Designing a minibinder against a DUF424 family protein

The target is a DUF424 family protein from a Desulfurococcaceae archaeon.

Target sequence: MTSGRKIYVKIYNVEGEVLVAACDVELIGATLIDSTRRVKFYVDPLFFKGELRNPEELVEVLKKASGANLVGKNTVEIALSAGFIHEEAILLVDNVPIAFFTRA

Starting binder sequence: QDDAAIFVKAVLRIVLKTYAEEDTFKFIFLITFPDEEGERNIVALIEVKRKKDGSYEIIDVRAYVVDDDGDLFSNDKDREKLLKILKQ

Predicted structure:
């Protein structure tokens, strides 16, 4: 049983910025809905389905990133534990955490 | 009432609170915009500058569509829509 620790990680080089999209594997293609706030978030495979990485590899990628969009409990906890984001920088949609990391 | 506007403002509020000490920052996120055929997903990159009086200024906004190969392409119509949301 090995699938729970894998993270999709996709790296973009956009106009001089290194941008990272990362999500828990099981969330690919999911539509997350918070009906109370009327917030909807689609975990688009075209944006998020990159290469499979373990937690240490995700940390190394984030060290080089100018910004990131992080989706899912595993992905967000890795970034929190490594000190890239604060708990206040987490938006919950459908009880799934979504975090936004940026490097000043 | 606009679902996209609610999401964008929620993200902006979180990011501005999180990086309250920073003069300038950029962030990227996926947005769902409704249109006549349903919903469309775009990638937004927003650059913000914090002024000395505590207010902020949006100094750059980019909107991208992801093609079948996974490459990002600029989209001016979605960019203008995002700008309208951010200036409200």
């Amino acid at each position: 049983m090995t699938s729970g620790r894998k993270i999709y990680v996709k790296i973009y080089n956009v106009e001089g910025e290194v941008l990272v999209a990362a999500c828990d594997v099981e969330l690919i293609g999911a539509t997350l809905i918070d009906s109370t706030r009327r917030v909807k978030f689609y975990v688009d495979p075209l944006f998020f389905k990159g290469e499979l990485r373990n937690p240490e590899e995700l940390v190394e990628v984030l060290k080089k990133a100018s910004g990131a969009n992080l989706v899912g409990k595993n992905t967000v906890e890795i970034a929190l534990s490594a000190g890239f984001i604060h708990e206040e920088a987490i938006l919950l949609v459908d009880n799934v955490p979504i975090a936004f990391f940026t490097r000043a | 009432q606009d679902d996209a506007a609610i999401f964008v403002k929620a993200v902006l509020r979180i990011v501005l609170k999180t990086y309250a000490e920073e003069d300038t920052f950029k962030f990227i996120f996926l947005i769902t915009f409704p249109d006549e055929e349903g919903e469309r997903n775009i990638v937004a990159l927003i650059e913000v500058k914090r002024k000395k009086d505590g207010s902020y200024e949006i100094i750059d906004v980019r909107a991208y569509v992801v093609d079948d190969d996974g490459d990002l392409f600029s989209n001016d119509k979605d960019r203008e829509k995002l700008l309208k949301i951010l200036k409200q």

All structures and binding effects described here are computed predictions, and none has been measured.

1. The variant D2F/F29Y/Y64H ranks lower than the starting sequence, which remains the parent. Near the binder's N-terminus, F2 reaches target I33, S35 and R38 through K40, where D2 has no lasting contact. Y29, in the first strand, keeps the contact with target F100. In the third strand, H64 only grazes target V14, which the larger tyrosine rests against, and binder K17 loses target E88. These losses may outweigh what F2 adds.

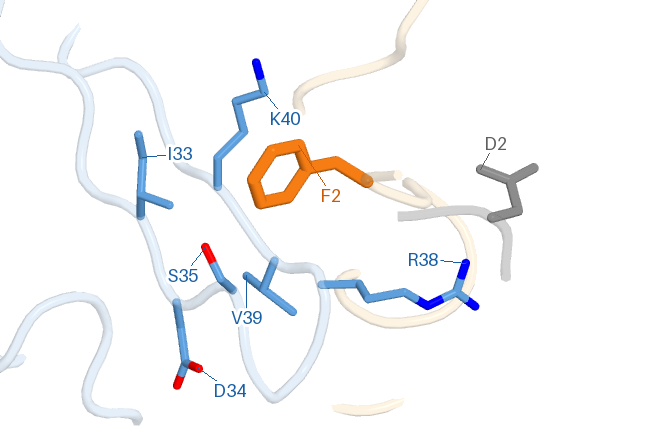
D2F near target I33, S35 and R38 through K40, with the old binder laid onto the new pose, the old side chain gray, the new one orange and target residues blue. Here and below, any dashes link polar atoms that lie close in one sampled model; the description keeps to bonds found in a majority of the models.

2. F7Y/I14F/F25W/F29Y ranks far lower and is discarded. The variant has no reliable predicted pose, so only the old contacts offer clues. In the parent sequence, helix residues F7 and I14 cover target V39, F41, A89 and L91, while strand residues F25 and F29 meet target T102 and F100. Every substitution adds bulk, which could crowd this largely nonpolar surface.

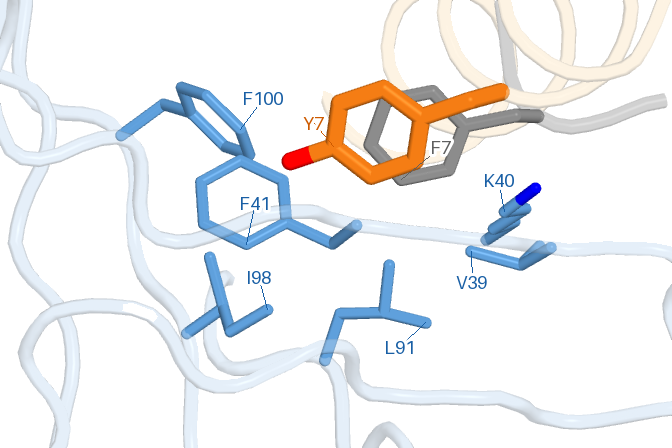
F7Y with target V39, F41, L91 and F100.

3. With F7R/K17Q/R62I/D67N, the binder ranks lower and its placement is uncertain, so the parent sequence stays. R7 puts a charge where phenylalanine lies against target V39, F41 and L91, and I62 cannot form the salt bridge from binder R62 to target E15. Either could be costly. The other substitutions alter a contact with target E88 and a marginal one with target L46.

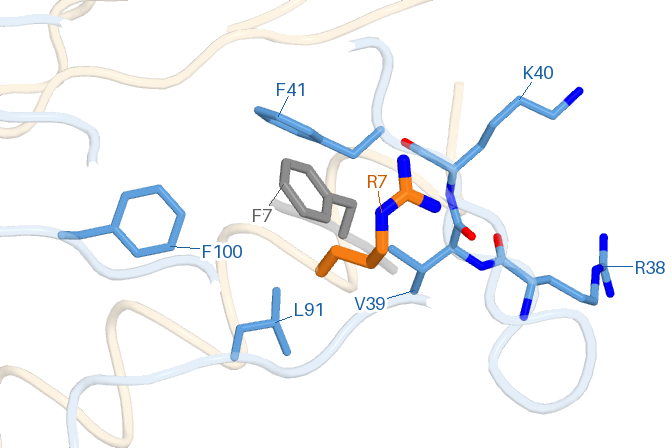
F7R near target V39, F41 and L91, with the variant laid onto the earlier design's pose.

4. D3Y/I14V/T32L/R62K ranks higher and becomes the parent sequence. Y3, early in the helix, trades a salt bridge with target R38 for contact with target K40. In the first strand, L32 lies against target K40 and Y42, where threonine makes no steady contact. The smaller V14 still reaches target A89 and L91, and K62 stays beside target E15, though without the salt bridge. Binder I6 and L30 also gain target V39 and F48, respectively. Broader nonpolar contact, including along the hydrocarbon stem of target K40, plausibly explains the gain, but no substitution is tested alone.

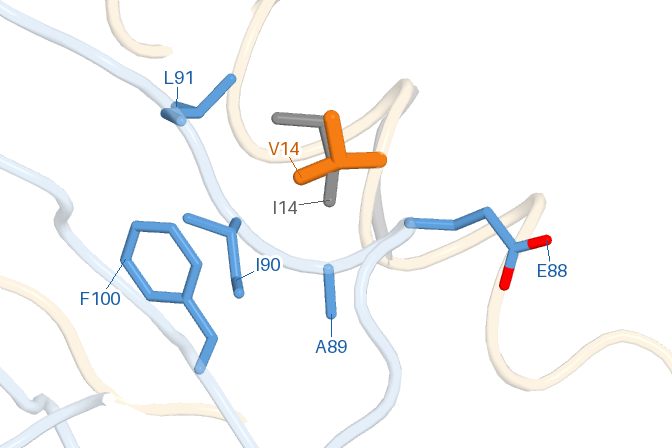
I14V with target E88, A89, I90, L91 and F100.

5. Y19L/V43W/D67M ranks below the parent sequence and is not kept. In the loop after the helix, Y19 touches target T102 and hydrogen bonds to the backbone of target F100 and T102; leucine has no hydroxyl and loses these contacts. W43, in the second strand, extends from target F47 to Y12, L19 and A21, while M67 gives up a faint contact with target L46. The extra surface from tryptophan may not repay the lost hydrogen bonds.

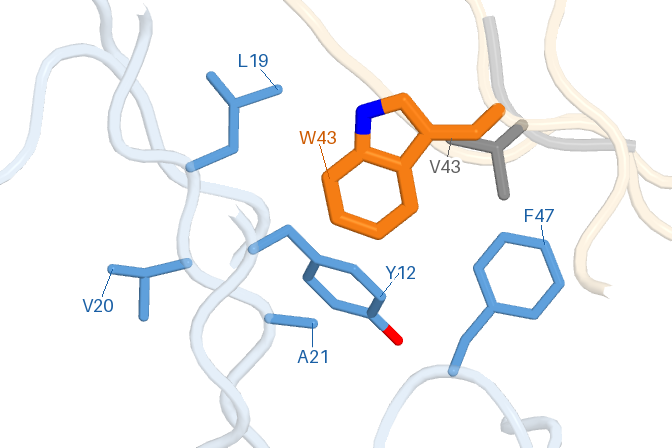
V43W among target Y12, L19, A21 and F47.

6. The variant V11G/N41Q/V66E ranks far lower, has no dependable pose and is dropped. Glycine removes the side chain that meets target F100 and may loosen the helix. Glutamine lengthens a residue that already hydrogen bonds to target D44, and glutamate brings a charge to the nonpolar target pair L46 and F47. Any of these could contribute.

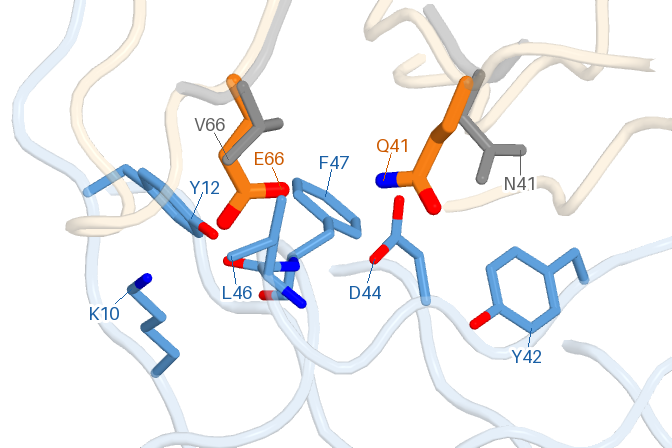
N41Q and V66E near target Y42, D44, L46 and F47, with the variant laid onto the earlier design's pose.

7. T18V/K26E/I28V/L72V also ranks far lower, leaving the parent sequence unchanged. With no trustworthy pose, one suspect is charge reversal: binder K26 forms a salt bridge with target E17, which glutamate would repel. V28 and V72 shorten side chains that reach target L19 and A68, and target Y12, respectively. V18 lacks the hydroxyl with which threonine bonds to the backbone of target A89.

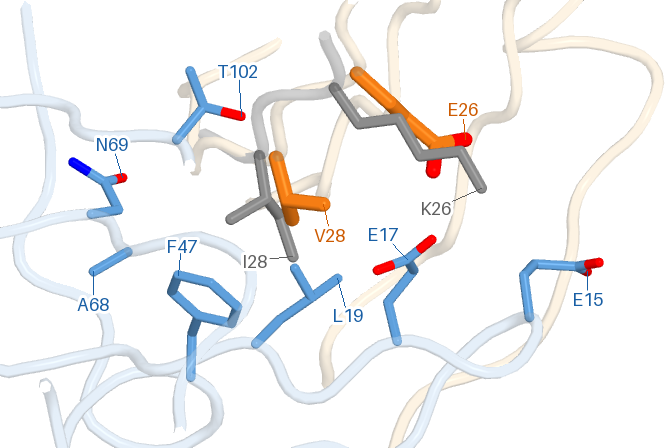
I28V and K26E near target E17, L19, A68 and T102, with the variant laid onto the earlier design's pose.

8. Q1M/Y64R/D68E ranks far lower and is set aside. Its pose is unresolved. Binder Q1 and D68 only brush the target in the parent sequence, whereas Y64 rests on target V14 and hydrogen bonds to target E15. Arginine could pair with that glutamate in principle, but may be a poor replacement for a ring against the valine.

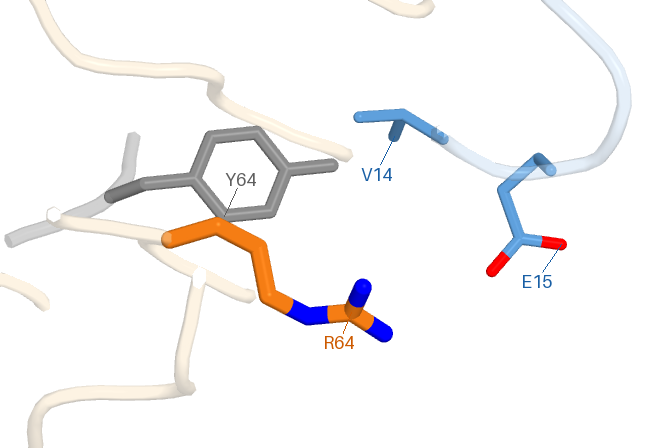
Y64R beside target V14 and E15.

9. For Y3E/E22M/L30Y the rank is lower, and the parent sequence is retained. E3 still meets target K40, and loop residue M22 makes firmer contact with target A104. Y30 keeps the leucine's contacts with target F41, F47 and F48 and adds a hydrogen bond to target D44. However, binder K26 lies less closely against target E17, and binder L32 loses target K40. The larger ring may shift the first strand, although the contacts do not settle the cause.

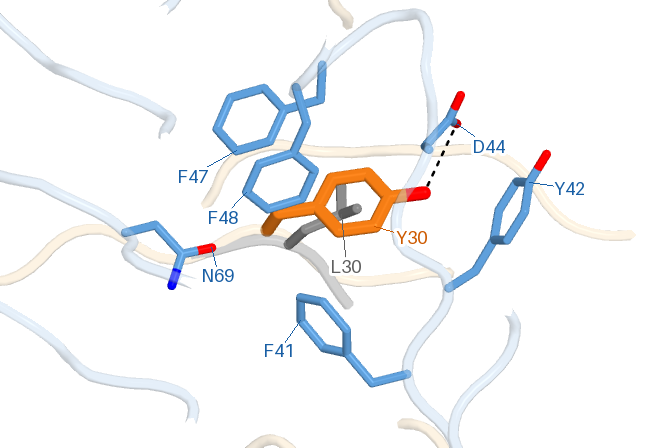
L30Y with target F41, D44, F47, F48 and N69.

10. I6N/A10L/T18G ranks higher, and all three substitutions pass into the new parent sequence. On the helix, N6 gives up target V39 but hydrogen bonds to the backbone of target R38. L10 spans target R37, V39 and L91, where alanine reaches only L91. G18 loses the hydrogen bond to target A89 and most contact with target H86 and A89, so those interactions appear dispensable here. Binder Q1, F7 and F25 gain target R38, F100 and A104, respectively. A fuller nonpolar helix face with a polar anchor beside it may account for the improvement.

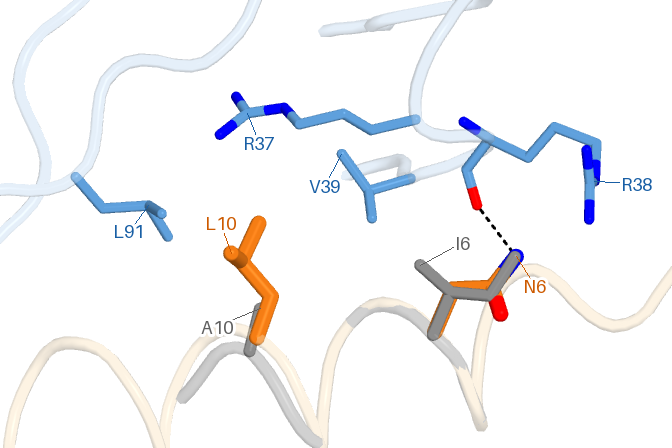
I6N and A10L with target R37, R38, V39 and L91.

11. D2E/Y19N/Y64W ranks lower and is not carried forward. The longer E2 forms a salt bridge with target R38, but binder Q1 loses its contact there. N19 is barely within reach of target T102 and lacks the tyrosine's hydrogen bond to it. W64 still covers target V14 and E15 but no longer hydrogen bonds to the glutamate. The two tyrosine hydroxyls may matter more than the new charge pair.

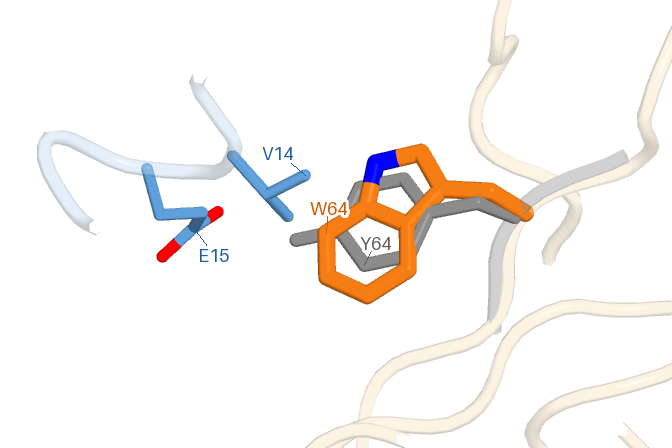
Y64W beside target V14 and E15.

12. D2E/Y19N/I28Y likewise ranks below the parent sequence, which stays. Again E2 pairs with target R38 and N19 nearly loses target T102. In the first strand, Y28 keeps the backbone hydrogen bond to target N69 and the contact with target L19, but not isoleucine's contacts with target V14 and E17. Every variant so far that replaces binder Y19 ranks lower, suggesting that its reach to the target backbone is useful.

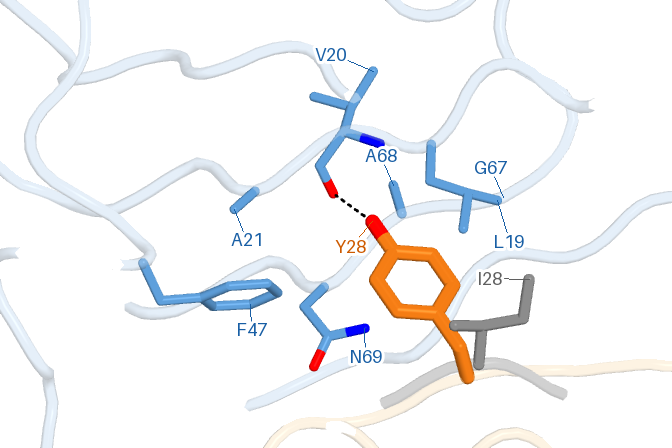
I28Y with target L19, F47, A68 and N69.

13. The variant V15L/N41R/D67A ranks far lower and is discarded. L15 keeps the helix contact with target F100, and A67 remains marginal at target L46. In the second strand, R41 forms a salt bridge with target D44 and reaches target L46 and F47, but gives up asparagine's hydrogen bond to the backbone of target Y42. Binder V14 and Y19 also draw away from target L91 and T102. The contacts do not clearly explain so large a drop.

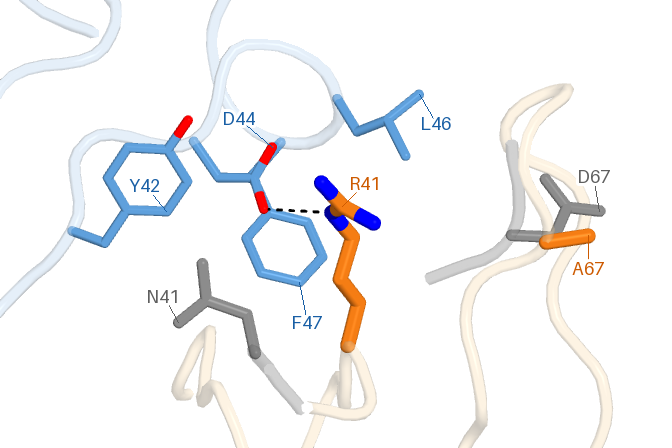
N41R and D67A with target Y42, D44, L46 and F47.

14. N6D/K26Y/K62R/D69I ranks far lower, with no credible pose, and the parent sequence stands. Y26 cannot form the salt bridge to target E17. D6 lacks the amide NH with which asparagine can bond to the backbone of target R38. R62 preserves the positive charge near target E15, and I69 replaces a residue that hardly meets target K10, so the first two seem the likelier causes.

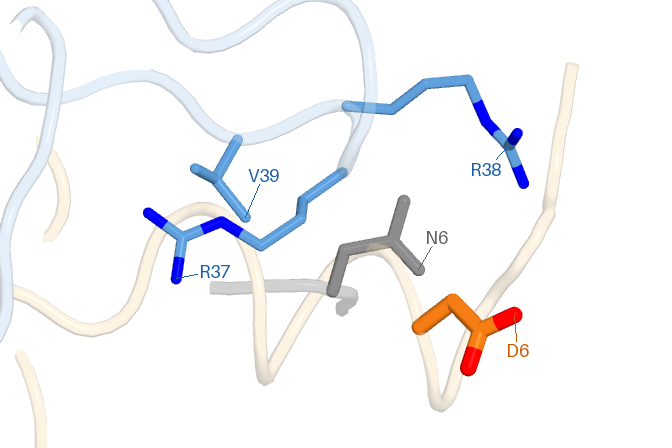
N6D near target R37, R38 and V39, with the variant laid onto the earlier design's pose.

15. With Y3Q/L10F/F29A/K62N, the design ranks far lower and is not kept. Q3 gains a hydrogen bond to the backbone of target K40 but loses the ring's contacts with target R38 and V39. F10 also loses target V39. A29 still touches target F100 with much less side chain, while binder F7 loses it. N62 forfeits the salt bridge that lysine makes with target E15 in this parent sequence. Thinner coverage of target V39 and F100 probably contributes.

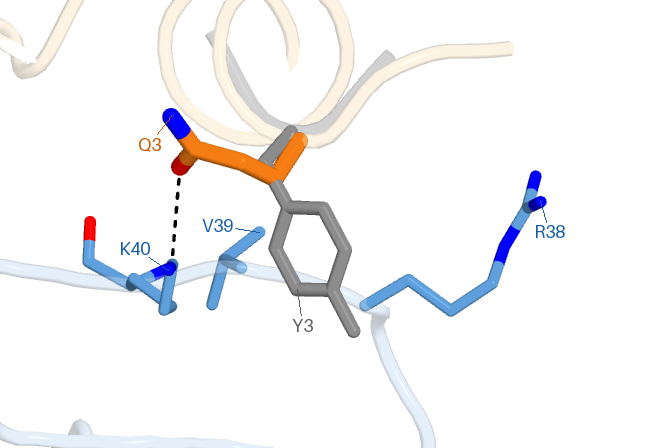
Y3Q with target R38, V39 and K40.

16. Q1Y/K26L/F27W/V43W ranks far lower and is dropped. None of the first three new residues holds a steady target contact, which removes the hydrogen bond to target R38, the salt bridge to target E17, and both the backbone hydrogen bond and the ring contact at target T102. W43 spreads over target Y12, A21, F47 and N69. As in variant 5, its added contacts seem unable to offset losses around target T102.

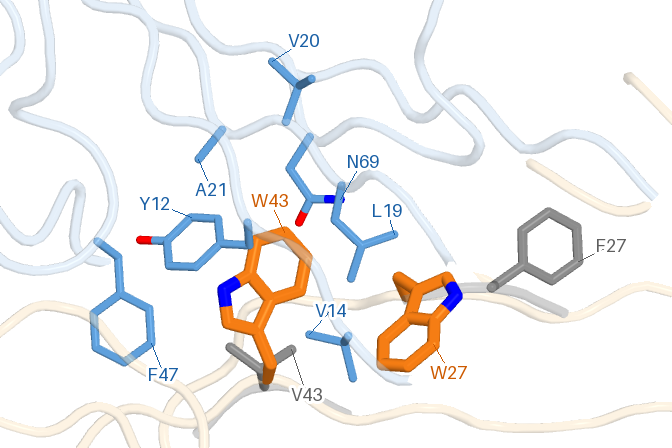
V43W and F27W with target Y12, L19, A21, F47 and N69.

17. K26L/F27V/V43S/L72F ranks lower, so the parent sequence is unchanged. This time L26 keeps the backbone hydrogen bond to target T102 and touches target E17, though it cannot form a salt bridge. The smaller V27 and S43 only skim target T102 and F47, respectively. In the fourth strand, F72 adds target V14 to the contact with target Y12. The lost charge pair and looser strand contacts may outweigh that addition.

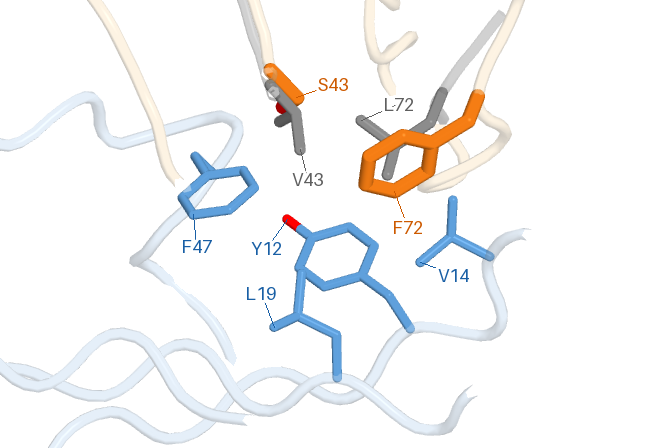
L72F and V43S with target Y12, V14, L19 and F47.

18. Q1M/L30I/K62A ranks lower and is not adopted. M1 loses the hydrogen bond to target R38, although binder D2 forms a salt bridge there instead. The branched I30 keeps target F47, F48 and the backbone hydrogen bond to target N69, but no longer reaches target F41. A62 loses target E15 altogether. The missing aromatic contact and charge pair are both plausible costs.

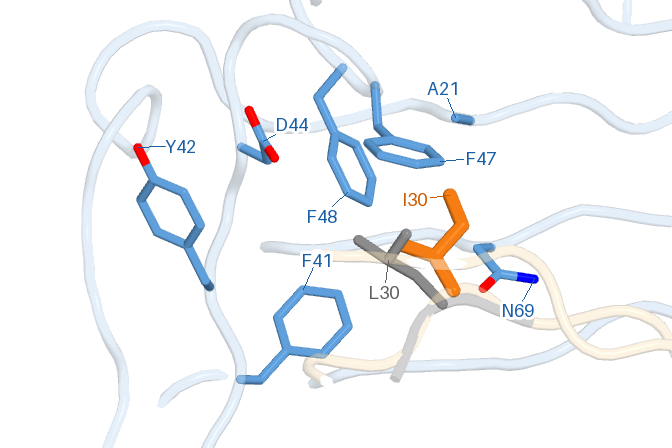
L30I with target F41, F47, F48 and N69.

The best design is variant 10, which carries D3Y/I6N/A10L/I14V/T18G/T32L/R62K. It ranks far higher than the starting sequence, and its interface is predicted with confidence.

Final binder sequence: QDYAANFVKLVLRVVLKGYAEEDTFKFIFLILFPDEEGERNIVALIEVKRKKDGSYEIIDVKAYVVDDDGDLFSNDKDREKLLKILKQ

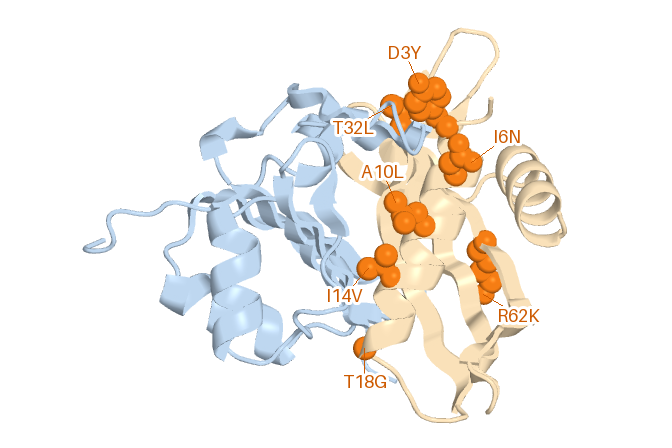
The final complex, with the target pale blue, the binder pale orange and side chains that differ from the start as orange spheres.

Because every variant combines substitutions, preferences at single positions are inferences. The predictions favor a nonpolar helix face, with binder F7, L10, V11, V14 and V15 covering target V39, F41, A89, L91 and F100. Beside it, the target's R38 to Y42 stretch suits an aromatic ring at binder position 3, an amide at 6 and leucine at 32.

In the first strand, they favor binder F25, F27 and F29 against target F100, T102 and A104, with I28 on target L19 and L30 against target F41, F47 and F48. Backbone hydrogen bonds from binder positions 26, 28 and 30 to target T102 and N69 hold this strand in place. Modest aliphatic residues at binder positions 43, 66 and 72 meet target F47, L46 and Y12.

The favored polar contacts are lysines at binder positions 26 and 62 for target E17 and E15, Y19 for the backbone of target T102, N41 for target Y42 and D44, and Y64 for target E15. The predictions argue against removing these partners, placing charges on the nonpolar patches, or enlarging side chains that already fit, since extra contacts from a bulky residue often accompany losses elsewhere.